The target is a bacterial Activator of Hsp90 ATPase homologue 1/2-like C-terminal domain-containing protein, with this sequence: MNGIYHKIGIRAGAADVIKALTTKTGLSGWWTRQVDGLFSGGASAVGESIRFDFGHKANMEMKVQELAPQRVLWECTSGPEDWIGSHIDFKLIAGNAPDGAAMTLVHFRHQDWKNESDFTAHCSMKWATFLLSLKSLVEVGSGRPAPDDIKIDDWN

The starting design is a 65-residue minibinder: SLYDVLSRMSREVERAFEEVEEHPDRFDPEDAEYIKSVLKEIYEVLSELKRIVDANDPDYQKGDF

The two are predicted to dock like this:
Amino acid sequence: MNGIYHKIGIRAGAADVIKALTTKTGLSGWWTRQVDGLFSGGASAVGESIRFDFGHKANMEMKVQELAPQRVLWECTSGPEDWIGSHIDFKLIAGNAPDGAAMTLVHFRHQDWKNESDFTAHCSMKWATFLLSLKSLVEVGSGRPAPDDIKIDDWN
Amino acid sequence: SLYDVLSRMSREVERAFEEVEEHPDRFDPEDAEYIKSVLKEIYEVLSELKRIVDANDPDYQKGDF
């Protein structure tokens, strides 16, 4: 089974995390600044496609497959060959920080890759950096979306 | 390039869709919903064309993800 799995805690309610994962302003605040889509009713809608542009002819398209108060699920429909047909899954679980403050736990999976390769290893680290970007966006109002993301290796 | 033309068309559809949503009293509700449904269909067709262009692009780079 080819995939990437991360867990991160965000000191905010699930609704704020869902907003960051489903609105144009949210997505462009943590992943890449160039986000295109209809965003029907001001947010993502099941069946709609969102395009994410990372520059240098690096773009991706995600189809929204599920939206719920505790889950966002995308299928990659265009992008790197290994990504096409893969799924990006954000599952949210209520929890508490060690100091007792409310926290949303995000169980992130990018699964159903065609192949596991050097690119998969790169993407595992990039997803970790972008999840920290998401945490920062929601907690303090500022993330590090592309092109201001952390560059990590010989891919970027 | 064909990709750039299709992208511009997609963005115009986005703006048209937004225009309908920002002016809820301009149309009868049934007409507004119909217009939005047609705009969604057009947007999806443009997305399909962009996917085909991507699949045929010899210079596609997995890039700066």

The binder has two helices and a C-terminal tail. The helices lie against target D36, G37 and L38 and a charged patch containing target R51 and E61. The tail runs past target K57 and ends with binder F65 in a hydrophobic pocket lined by target W31, F54, M60, W83, W127 and F130. All structures and effects on binding described here are computed, not measured in a laboratory. Each candidate mutates the parent, meaning the best binder so far, and is compared with it.

The first candidate, E21S/F65G, is expected to reduce affinity sharply. On the first helix, serine loses the hydrogen bond to the backbone of target G41. At the tail's tip, glycine makes a backbone hydrogen bond to target W127 but has no side chain to fill the pocket, probably the greater loss.

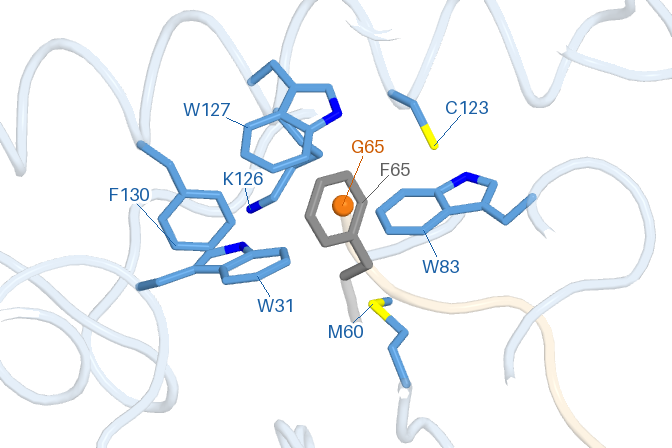
F65G with target W31, W83 and W127, showing the old side chain in gray, the new in orange and target residues in blue. Here and below, any dashes link polar atoms that lie close in one sampled model; the description keeps to bonds found in a majority of the models.

E14D/Y43H/F65H is also expected to reduce affinity greatly. The model cannot place this binder reliably, so its contacts are unknown. In the parent, E14 and Y43 hydrogen-bond to the backbone of target G37. Shorter replacements may not reach it, and histidine is rather polar for the pocket.

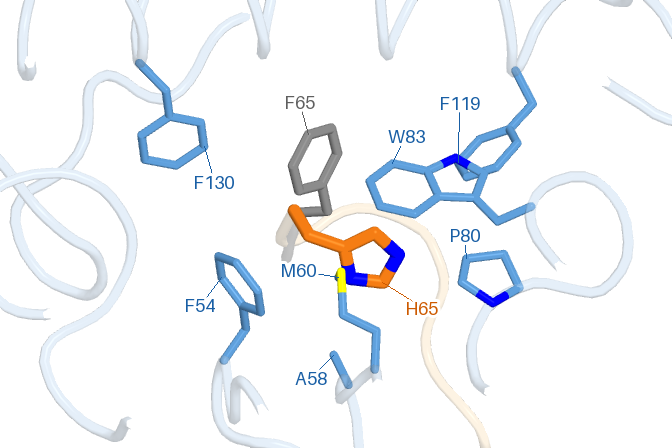
F65H with target F54, M60 and W83.

A large drop in affinity is predicted for R11N/Y43V/K62W/D64K. Asparagine gives up the salt bridge to target D36, and valine keeps contact with target L38 but not G37. In the tail, tryptophan meets target N59, G79 and P80 without reaching F119 or W155, while lysine loses the hydrogen bond to target H56. Any of these could contribute.

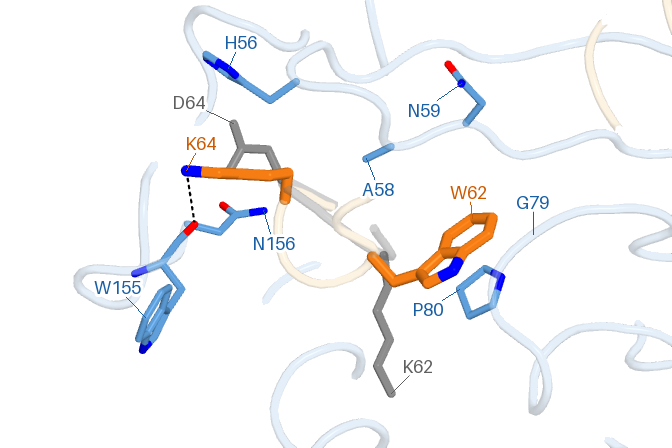
K62W and D64K with target H56, P80 and N156.

With F17E/Y43R/D54L/D57G, expected affinity falls steeply, and no dependable pose emerges. Charges replace the aromatic rings that cover target L38, and the aspartates that pair with target R51 and K57 disappear. Both changes plausibly mismatch the surface.

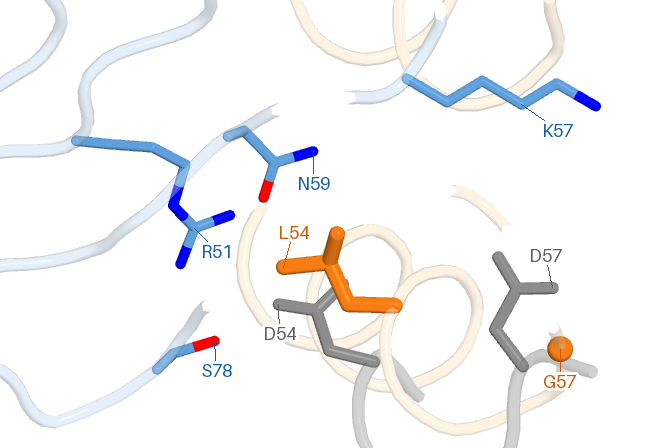
D54L and D57G with target R51, K57 and S78.

E44A/R51Q/Y60S/F65M is expected to reduce affinity. Binder E44 had little contact to lose, but glutamine turns the salt bridge with target E61 into a hydrogen bond, and serine only grazes target K57. Methionine occupies the pocket without reaching target F54, M60 or F130, suggesting a less complete fit than the ring gives.

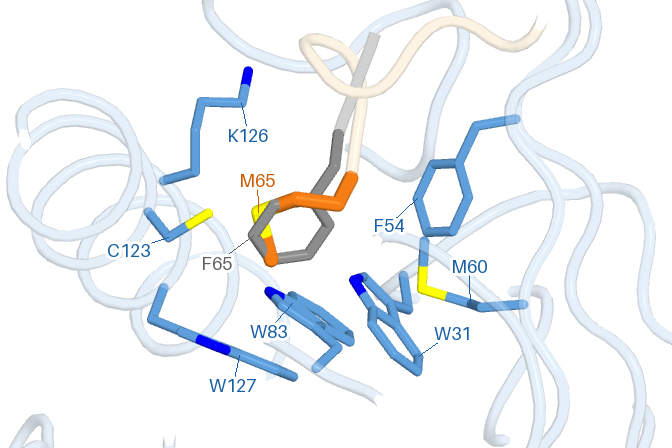
F65M with target W31, W83 and W127.

For E14I/Y43K, the prediction is much weaker binding. Isoleucine still rests against target D36 and G37, and lysine against target L38, but both hydrogen bonds to the backbone of target G37 vanish. This candidate alone cannot separate the two effects.

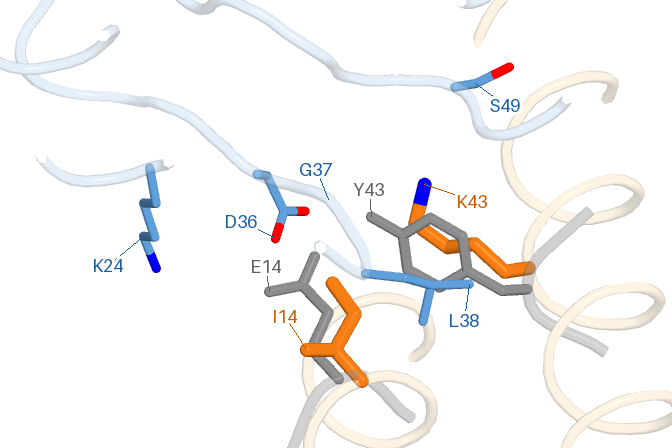
E14I and Y43K with target D36, G37 and L38.

E14R/D54E is expected to lower affinity. The longer acid at binder position 54 keeps its bonds to target R51 and S78. The new arginine forms a salt bridge with target D36, but binder R11 loses its own, and the newcomer sits near the positive target K24. One ion pair seems merely to replace another, with added repulsion.

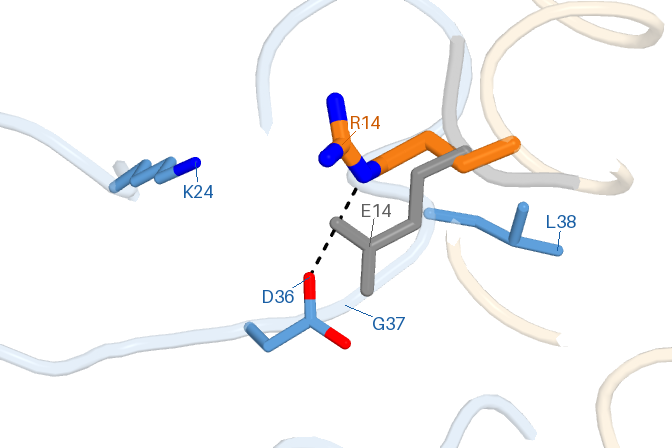
E14R with target K24 and D36.

Y3R/A32V/Y60F is expected to enhance affinity and becomes the parent. Neither R3 nor V32 of the binder holds a steady target contact. Phenylalanine lies against target N59, giving up tyrosine's hydrogen bond to that backbone. Binder Q61 and D64 gain contact with target A58 and N156, respectively, while binder K62 leaves target F119 and W155. The tail may settle better, though the contacts do not clearly explain the gain.

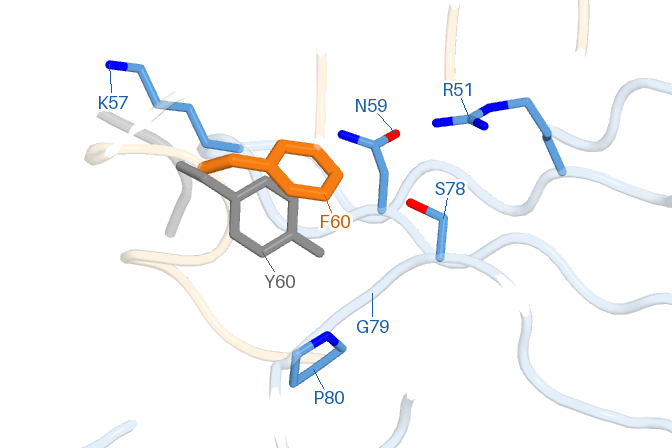
Y60F with target K57, N59 and G79.

F17Y/Y43F/Q61N is expected to cut affinity heavily. Tyrosine adds a hydrogen bond to target S40, asparagine preserves glutamine's tail contacts, and phenylalanine loses the hydrogen bond to the backbone of target G37. Binder E21 also slips off target S40. These modest shifts do not readily account for so large an effect.

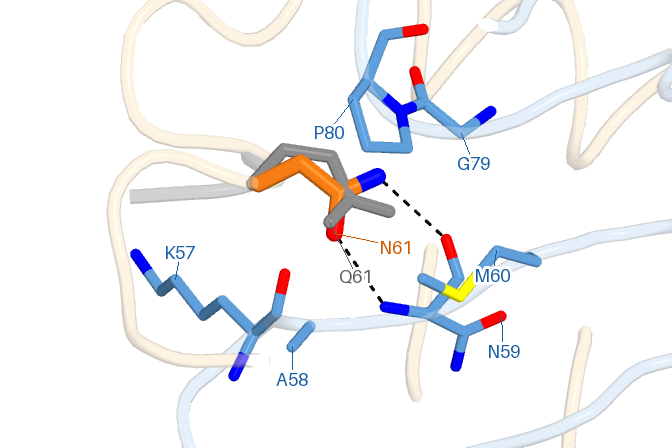
Q61N with target K57, A58 and N59.

Predicted affinity drops a long way with R11H/K50D/D59Q, which has no reliable placement. Aspartate at binder position 50 might seem a natural partner for target R51, but histidine probably sacrifices the salt bridge to target D36. Binder D59 only brushed target K57 in the parent. The cause remains unresolved.

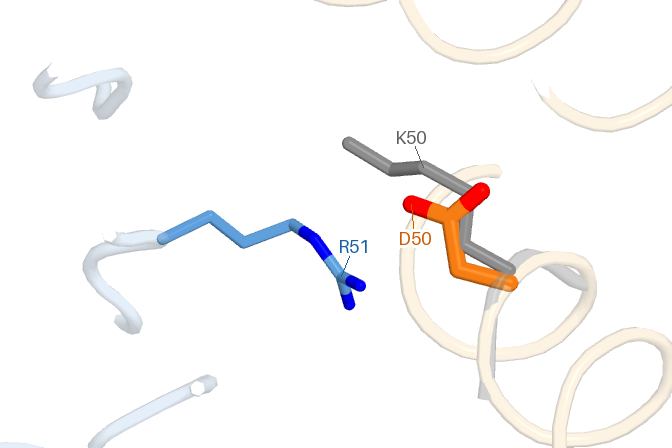
K50D near target R51, with the variant overlaid on the parent's pose.

E14I/D64S is expected to enhance affinity, and both mutations are carried forward. Isoleucine covers target D36 and G37 without putting a negative charge beside the aspartate. Serine trades contacts with target N156 for a hydrogen bond to target H122 and contact with target W155. Binder Y43 shifts its hydrogen bond from the backbone of target G37 to that of S49, so the original bond appears dispensable. Since E14I also appeared in E14I/Y43K, that earlier loss more likely reflects the lysine, although the backgrounds differ.

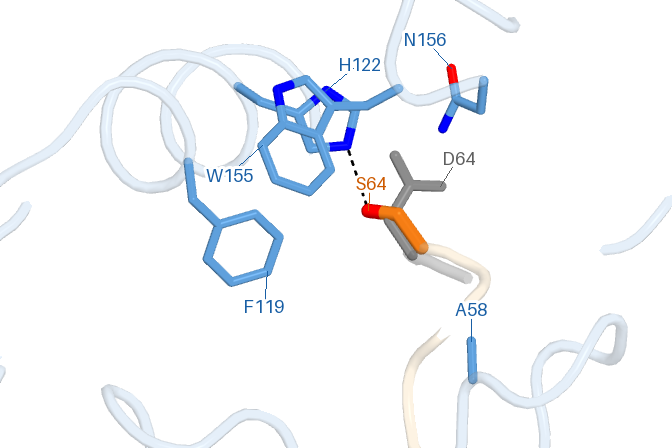
D64S with target H122, W155 and N156.

F60L/G63D is expected to weaken binding. Leucine only skims the target loop where phenylalanine rested against N59 and G79. Aspartate touches target K57, but glycine's backbone hydrogen bond to target H56 is gone, perhaps because it needs a conformation that glycine adopts more easily.

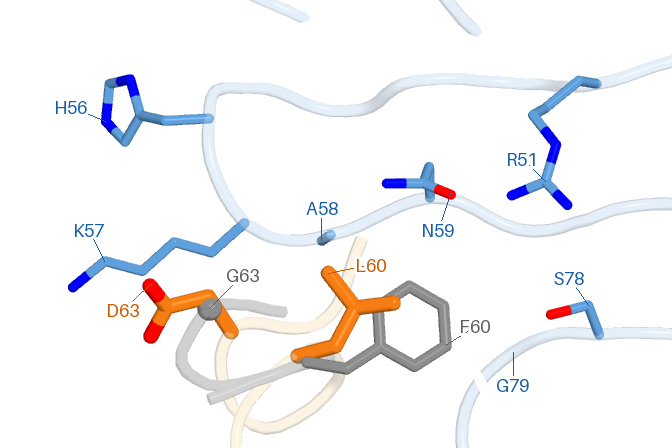
F60L and G63D with target H56, K57 and N59.

D54L/D59Y/F65L brings a large expected reduction in affinity, and the binder shifts position. Leucine at 54 cannot pair with target R51, and tyrosine makes only glancing contact with target K57. The terminal leucine touches target F54, M60 and F119 but none of the pocket's tryptophans. Salt bridges from binder R11 to target D36 and from binder R51 to target E61 also break, so the disruption spreads beyond the mutated sites.

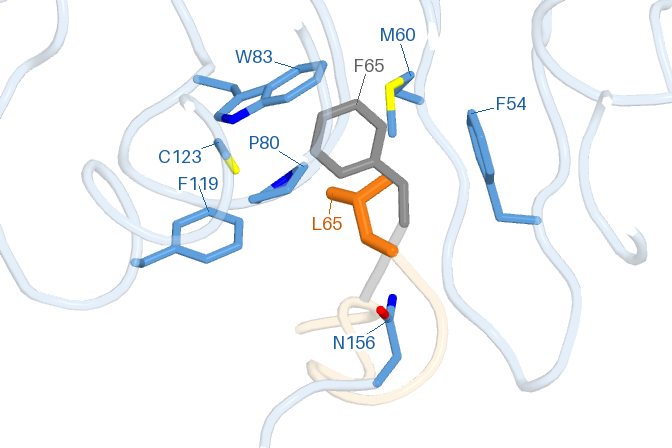
F65L with target F54, M60 and W83.

F17T/E21K/E44Q should, by prediction, bind far more weakly. Threonine reaches target L38 but not S40, and lysine loses the hydrogen bond to the backbone of target G41. Glutamine has no lasting contact, and binder Y43 lets go of the backbone of target S49. The helices appear to loosen their hold on this edge of the site.

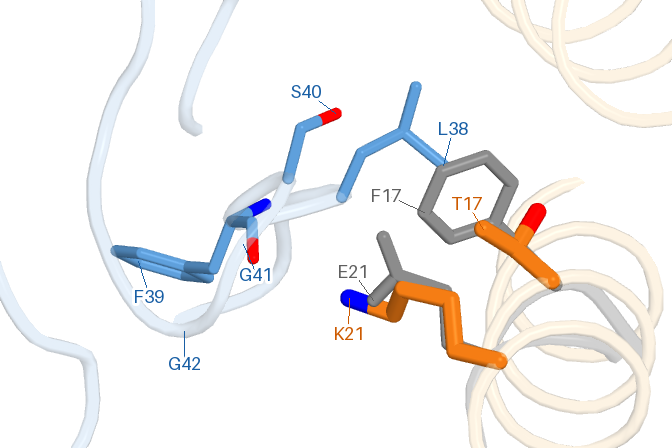
E21K and F17T with target L38, S40 and G41.

V5E/R15E is expected to leave affinity essentially unchanged, and the parent stays. Both positions are on the first helix and make no steady target contact before or after, which probably explains their tolerance.

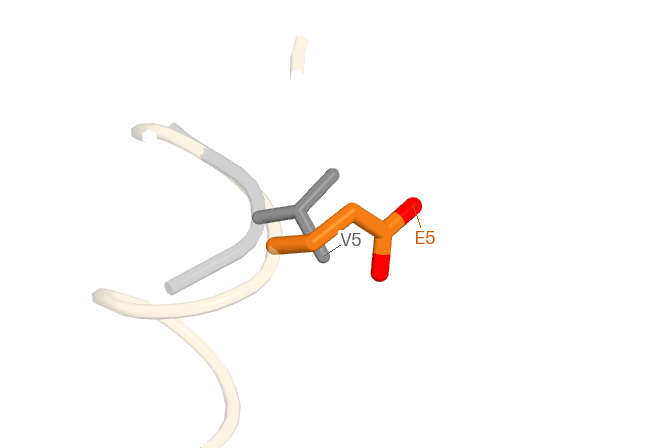
V5E, with no target residue close enough to draw.

I14Y/K40P/F65M is expected to reduce affinity severely, and the model finds no trustworthy arrangement. Proline replaces a lysine that leaned on target L38 and may distort the second helix. Tyrosine adds bulk beside target D36 and G37, while methionine again removes the ring from the pocket.

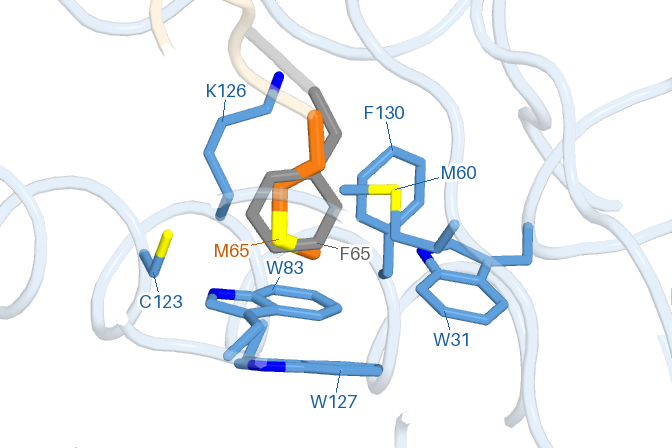
F65M with target W31, M60 and W127.

With F17L/E21S/K62E/F65Y, a large loss of affinity is likewise predicted, and the pose is uncertain. The mutations alter the parent's contacts with target L38, G41 and K57 as well as the pocket. Tyrosine's hydroxyl could be costly to bury, but its effect is not isolated.

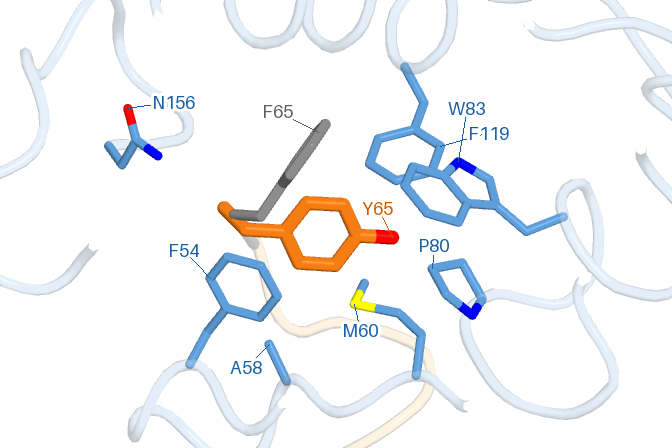
F65Y with target F54, M60 and W83.

V5E/R8E/V45A/K50L is expected to enhance affinity and becomes the parent. Binder positions 5, 8 and 45 make no steady contact. At 50, a lysine close to the like-charged target R51 becomes a leucine that rests against it. Arginine's long side chain offers nonpolar surface, so packing without repulsion is a plausible explanation, although the other mutations may contribute.

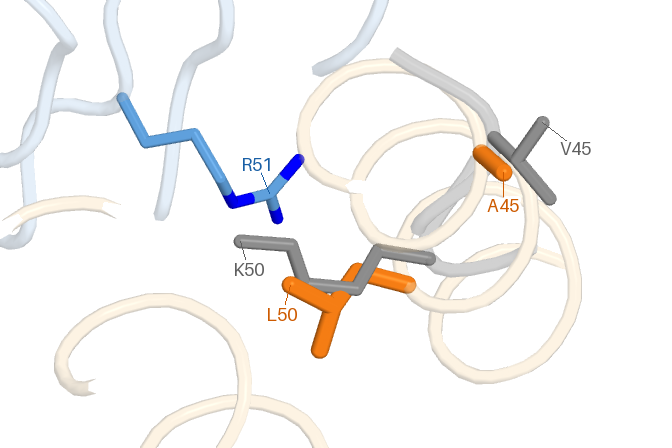
K50L and V45A with target R51.

R3Q/E21I/R51M/D57L is expected to reduce affinity substantially and yields no credible pose. Glutamine removes a positive charge near target R51. The other replacements, however, cannot make the parent's hydrogen bond to the backbone of target G41 or its salt bridges to target E61 and K57, which may outweigh that relief.

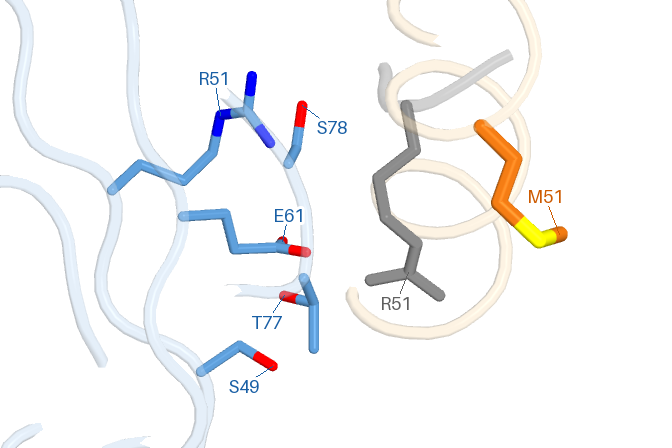
R51M with target E61, T77 and S78, with the variant overlaid on the parent's pose.

The best design overall carries Y3R/V5E/R8E/E14I/A32V/V45A/K50L/Y60F/D64S. It is expected to bind far more strongly than the start, and its interface is modelled with confidence.

Its sequence is: SLRDELSEMSREVIRAFEEVEEHPDRFDPEDVEYIKSVLKEIYEALSELLRIVDANDPDFQKGSF

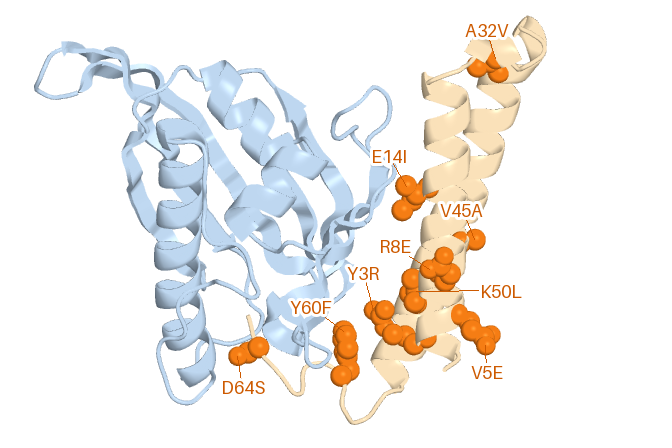
The whole final complex, with the target in pale blue, the binder in pale orange and side chains that differ from the start as orange spheres.

For this target, the predictions favor a terminal phenylalanine at binder position 65, filling the aromatic pocket. Every candidate that replaces it fares worse, although each carries other mutations too. The preceding tail appears to suit phenylalanine at 60, glutamine at 61, glycine at 63 and a small polar residue at 64, allowing backbone hydrogen bonds to target H56 and K57.

Along the helices, the predictions favor keeping binder F17 and Y43 over target L38, with E21 reaching the backbone of target G41. They also favor complementary charges: binder R11 with target D36, binder R51 with target E61, binder D54 with target R51, and binder D57 with target K57. Aliphatic side chains appear to suit binder positions 14 and 50, where the starting residues faced like charges. The changes to avoid, as far as these combined mutations can show, are shrinking or charging the aromatic contacts, removing established salt bridges and putting proline in the second helix.